The starting design was an 86-residue helical minibinder, modelled against cytochrome c6 from Pyropia yezoensis.

Target sequence: ADLDNGEKVFSANCAACHAGGNNAIMPDKTLKKDVLEANSMNTIDAITYQVQNGKNAMPAFGGRLVDEDIEDAANYVLSQSEKGW

Starting binder sequence: SEARIRLLRKLEKKYRDQAENTDDLDDRAFFESFRLASALQLLRAGKLPRSVFEADAKAAKEAVQKVRNAENLVEMLKIIEKRANQ

Predicted structure:
Amino acid sequence: ADLDNGEKVFSANCAACHAGGNNAIMPDKTLKKDVLEANSMNTIDAITYQVQNGKNAMPAFGGRLVDEDIEDAANYVLSQSEKGW
Amino acid sequence: SEARIRLLRKLEKKYRDQAENTDDLDDRAFFESFRLASALQLLRAGKLPRSVFEADAKAAKEAVQKVRNAENLVEMLKIIEKRANQ
């Protein structure tokens, strides 16, 4: 995975809601390691699925971002969650 | 942090510009909604006047009302409004 691209994709597309690993829309649904683990979102497959398809107030990015960019952003999210953002 | 605020200001402006430069109603609704999400974070940090937030909220609501299959965006805007008043 390209973490530099993942950071670029995250900053341009995700940070409006998720800056700093937070969640401006659903404050308890953060991207912190313990929260990702509690929600079974601590895998690349789970994150990419949700980014592609959306969920509740999170809209779908499938068709707006290519699969490679979504995967790189997911890897960036996991990498940052391990570091504590 | 100051870096986070600078990023959010850039995003608010970027999404505003993207919304103004598209003829696609689905894209405009998407961009206006993300503009508003950025504005919410600035508002809650004390870095955006409420009048500016309210103008952004009106624009986002109008854009989302013009599109079909926008359930995620409708829900997002509803939650943003609630959080702006907390």

In the binder's helix 1, L11 lay against target A12, A15 and A16. Helix 2 set F30 and F34 on target P59 and F61, with D27 forming a salt bridge to target R64. Helix 4 spanned the target loops around I25 and P59. Every structure and outcome here is a computed prediction, and none was measured in an experiment. Each round altered the parent sequence, meaning the best design up to that point.

## Round 1: positions 8, 37 and 79

L8V, A37F and I79F together were strongly disfavored by the calculation and were dropped. Originally, L8 grazed target A15, A37 sat against target A16, and I79 met target I25. The variant could not be placed reliably on the target. A phenyl ring may have been too large for the alanine's space, but no single change can be blamed.

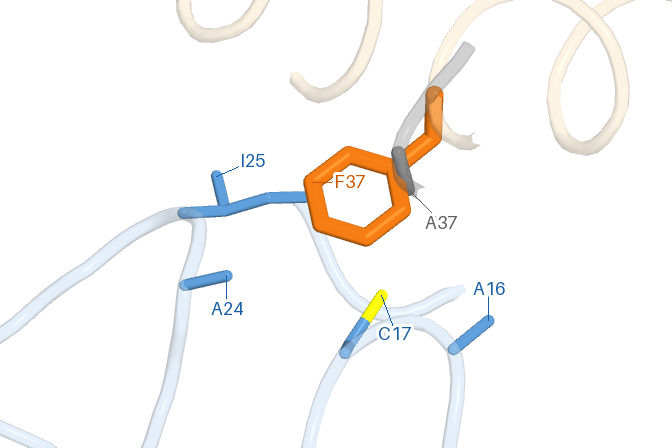
A37F near target A16, C17, A24 and I25, with the old side chain gray, the new one orange and target residues blue. These views use one predicted model apiece and draw its polar contacts as dashes; the text goes by what most predictions agree on, which may be fewer bonds.

## Round 2: positions 11 and 14

L11H with K14N ranked worse, so the parent sequence stood. Histidine retained target A15 and A16 and hydrogen-bonded to the backbone of target S11. However, positions 11, 14 and 15 all lost their hold on target A12, including two backbone hydrogen bonds, which probably outweighed the gain.

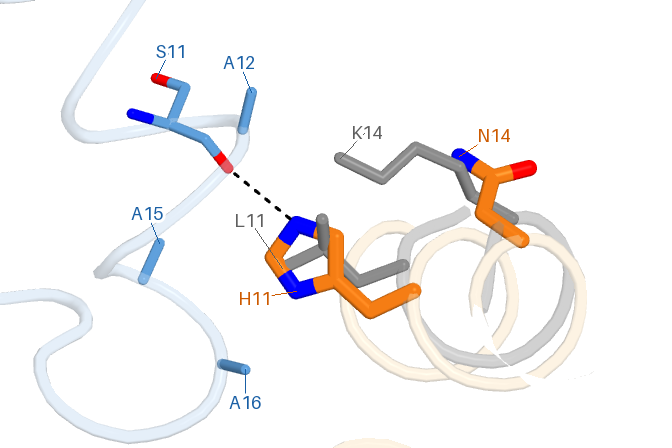
L11H and K14N beside target S11, A12, A15 and A16.

## Round 3: positions 8 and 72

The calculation strongly favored L8F with N72R, and both entered the parent sequence. In helix 1, F8 reached target A19, where leucine had only brushed target A15. In helix 4, R72 preserved the hydrogen bond to the target's N56 backbone and the contact with its P59, while trading packing against target N56 and M58 for G54 and K55. Longer reach may have helped at either position.

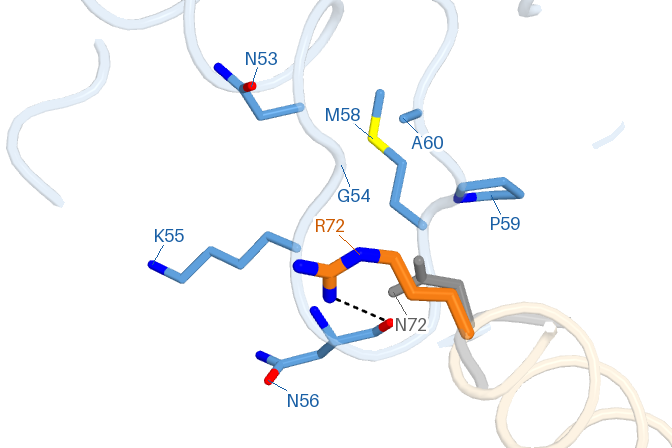
N72R along the target loop from N53 to A60.

## Round 4: positions 14, 23 and 79

K14M, D23T and I79H ranked slightly better and were carried forward. Isoleucine had touched only target I25, whereas the histidine ring also met target M26 and A57. M14 gave up lysine's hydrogen bond to target A12, and loop position 23 made no lasting contact in either form. The broader coverage by H79 is a plausible, though unisolated, source of the gain.

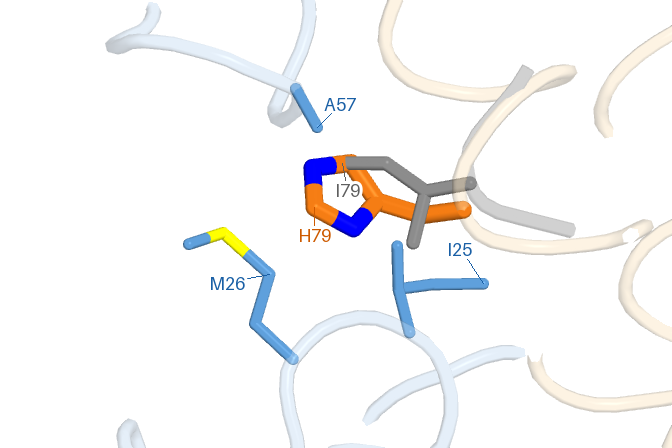
I79H with target I25, M26 and A57.

## Round 5: positions 4 and 34

R4M plus F34M left the ranking essentially level and was not adopted. M4 settled against target A19, which arginine had only skimmed. M34 lost the aromatic ring's packing against target P59 and F61, keeping only glancing contacts. A gain and a loss may have cancelled, or both may have been minor.

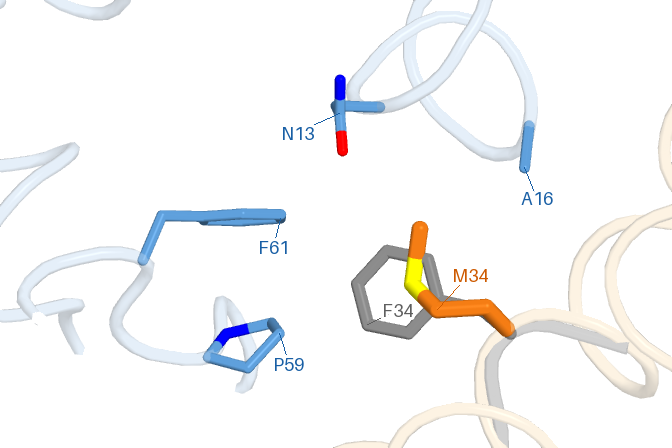
F34M near target N13, A16, P59 and F61.

## Round 6: positions 4 and 34

R4Y with F34I was computed to be about neutral, leaving the parent sequence unchanged. Tyrosine rested on target A19 and hydrogen-bonded to the backbone of target G20. Isoleucine, shorter than phenylalanine, scarcely reached target A16 and P59, and R72 lost its hydrogen bond to target N56. The new helix 1 contacts may have offset these losses.

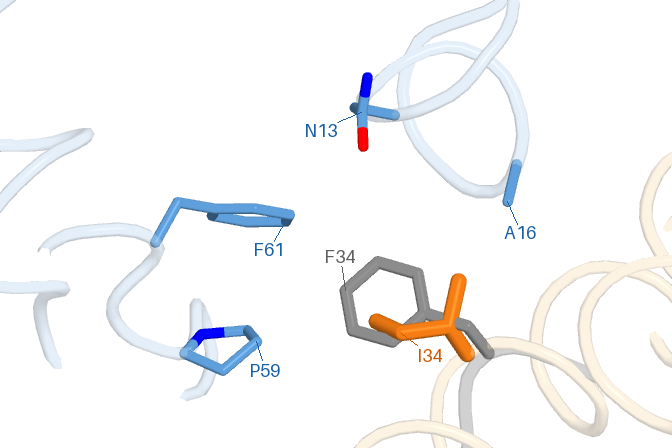
F34I near target N13, A16, P59 and F61.

## Round 7: positions 72 and 79

The reversions R72N and H79I were disfavored and set aside. N72 returned to target N56 and M58 at the expense of target G54 and K55, while I79 touched only target I25. M76 also slipped off target P59. This supported R72 and H79 as a pair, without separating their contributions.

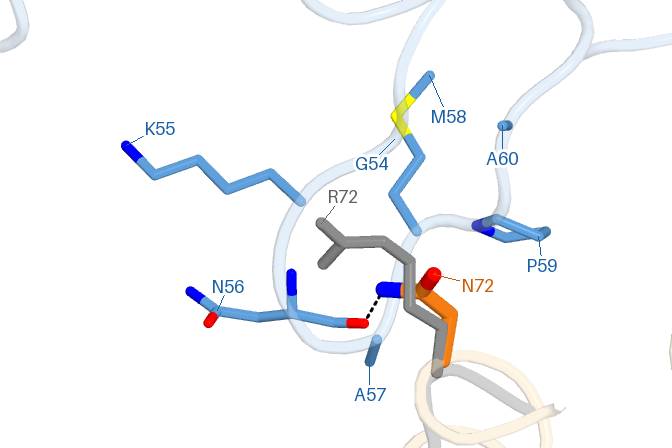
R72N along the target loop from G54 to A60.

## Round 8: positions 4 and 77

Combining R4M with L77A ranked far worse, and neither was kept. M4 again met target A19, and position 77 had no stable target contact before or after. Elsewhere, M76 lost target P59, R83 lost target I25, and R68 approached the like-charged target R64. Since R4M had been tolerated in round 5, L77A is the likelier cause, perhaps because leucine braced helix 4 within the binder.

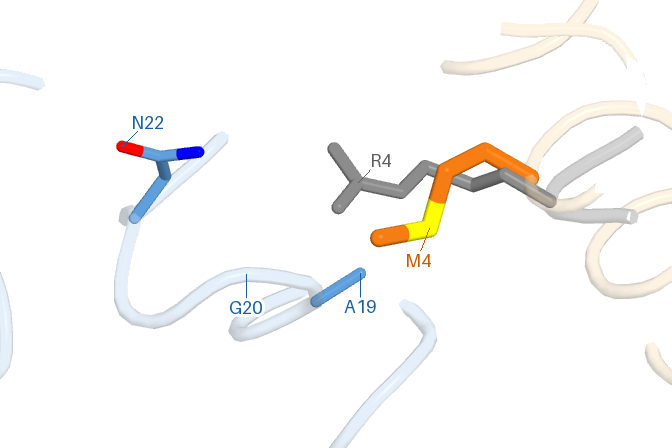
R4M beside target A19, G20 and N22.

## Round 9: positions 14, 30 and 41

M14K, F30R and Q41P were computed to be highly unfavorable and were discarded. K14 recovered its hydrogen bond to target A12. R30 bonded to the backbone of target A60, but abandoned target P59 and F61 and put positive charge beside target R64. P41 lost glutamine's hydrogen bond to target A16, and proline can also distort a helix. Either helix 2 change could have been costly.

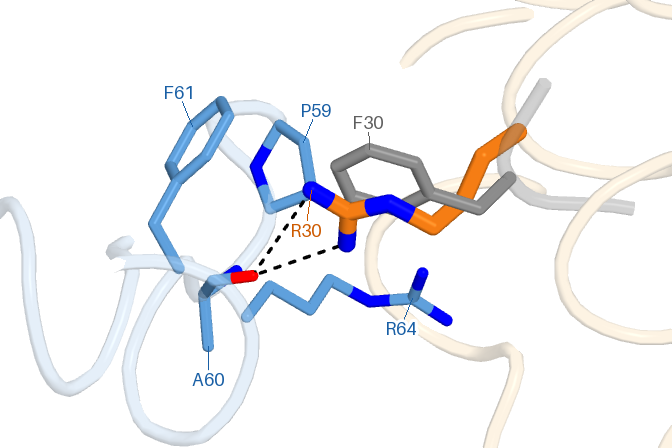
F30R among target P59, A60, F61 and R64.

## Round 10: positions 40 and 79

L40F and H79T made little difference to the ranking, so the parent sequence remained. F40 turned a marginal contact with target A24 into closer packing, while the small T79 kept target I25 but lost target M26 and A57. H79 thus appeared replaceable, at least alongside F40.

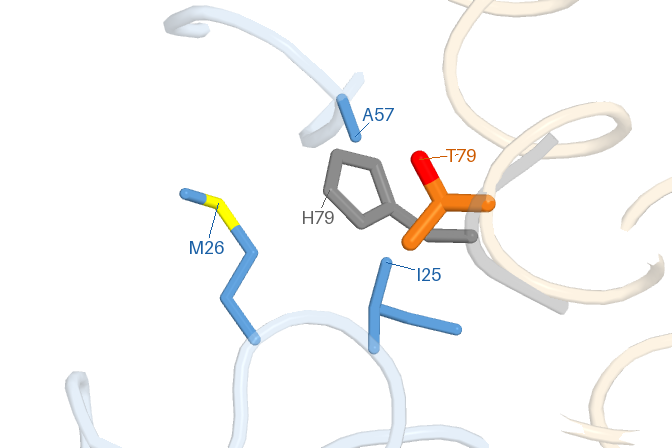
H79T with target I25, M26 and A57.

## Round 11: positions 11 and 76

The calculation strongly disfavored L11Y with M76F, and the pair was rejected. Y11 exchanged target A12 for packing and a backbone hydrogen bond at target S11. F76 added target C17 and I25 to methionine's contacts. Meanwhile, F30 lost target P59, E75 lost target A57, and H79 lost target M26. The bulkier rings may have made their contacts by displacing their neighbors.

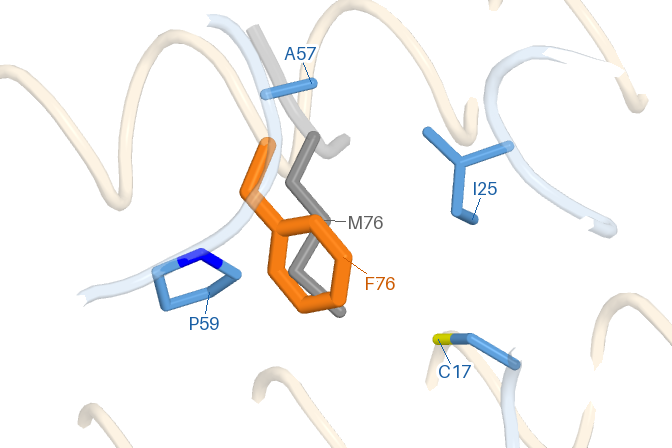
M76F among target C17, I25, A57 and P59.

## Round 12: positions 11, 30 and 31

With L11V, F30D and F31Y, the design ranked much worse and was not retained. Valine fell short of the target alanines that leucine had covered. D30 formed a salt bridge with target R64, but D27 lost its own, and phenylalanine's packing against target P59 and F61 vanished. R72 and M76 also left target P59, while position 31 stayed off the interface. Uncovering nonpolar surface for no net gain in salt bridges probably hurt.

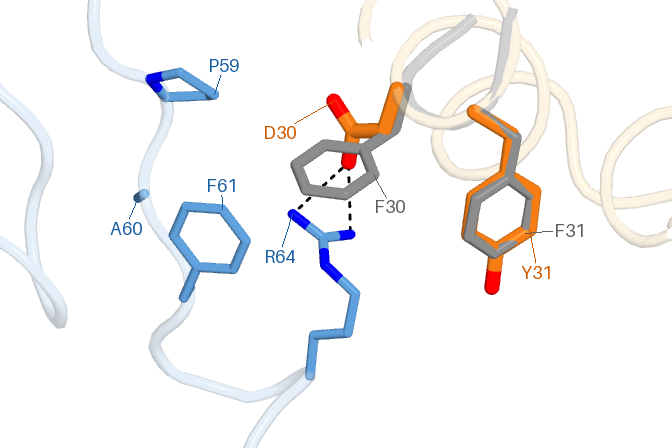
F30D and F31Y with target P59, A60, F61 and R64.

## Round 13: positions 4 and 39

R4M with A39S was slightly favored, and both joined the parent sequence. Methionine replaced arginine's faint contacts with nonpolar packing against target A19. Neither alanine nor serine at 39 engaged the target consistently. The contacts point toward M4, although an indirect effect of S39 cannot be excluded.

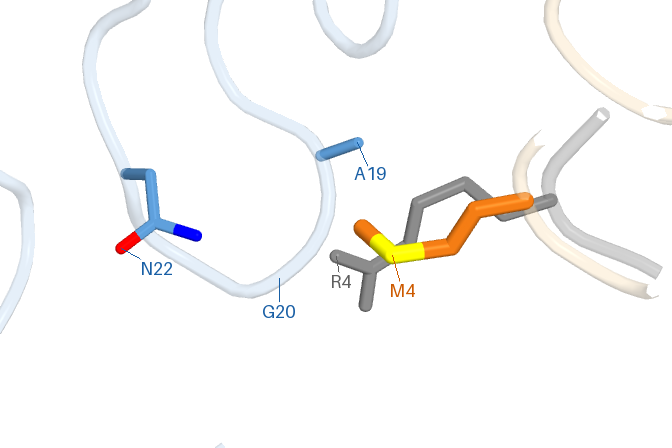
R4M beside target A19, G20 and N22.

## Round 14: positions 9 and 34

R9K and F34M ranked on a par with the parent sequence and were not taken up. Position 9 lay outside the interface with either side chain. M34 again gave up firm packing against target P59 and F61, and L73 lost target P59. The contacts do not explain why this cost so little.

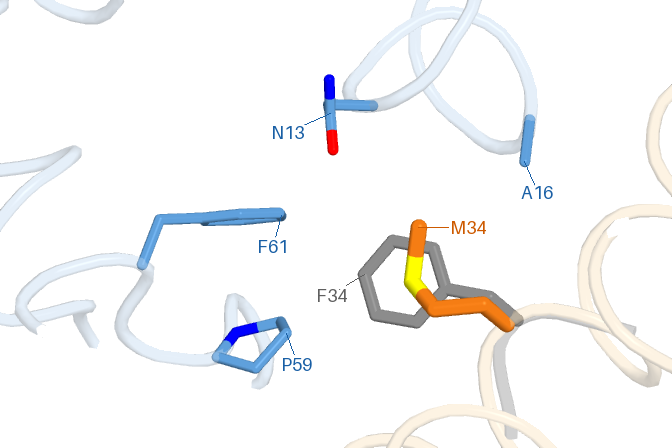
F34M near target N13, A16, P59 and F61.

## The resulting design

The best design came from round 13 and carried R4M, L8F, K14M, D23T, A39S, N72R and I79H. It ranked far better than the start, with a confidently predicted interface.

Final binder sequence: SEAMIRLFRKLEKMYRDQAENTTDLDDRAFFESFRLASSLQLLRAGKLPRSVFEADAKAAKEAVQKVRNAERLVEMLKHIEKRANQ

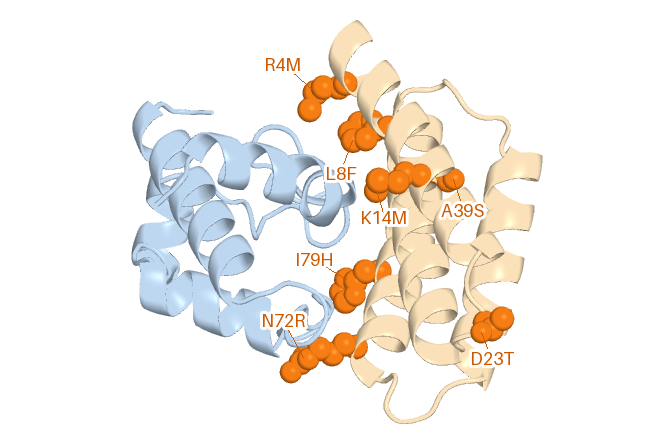
The final complex, with the target pale blue, the binder pale orange and side chains that differ from the start as orange spheres.

The predictions favor nonpolar coverage of target P59 and F61, with an aromatic ring at binder position 30, supported by L73 and M76 on target P59. Position 34 tolerated other hydrophobic side chains. Along helix 1, they favor leucine at 11 against target A15 and A16, and large nonpolar residues at 4 and 8 against target A19. The preferred helix 4 had a long arginine at 72 along target N53 to N56, and histidine at 79 between two target loops. Polar anchors completed the modelled interface: acidic D27 beside target R64, and Y15, Q41 and R83 hydrogen-bonding to the target backbone.

The changes to avoid are inferred from combinations: charge at 30, proline at 41, added bulk at 37 or 76, replacement of L11 with a ring or valine, and trimming of L77, even though it made no steady contact with the target.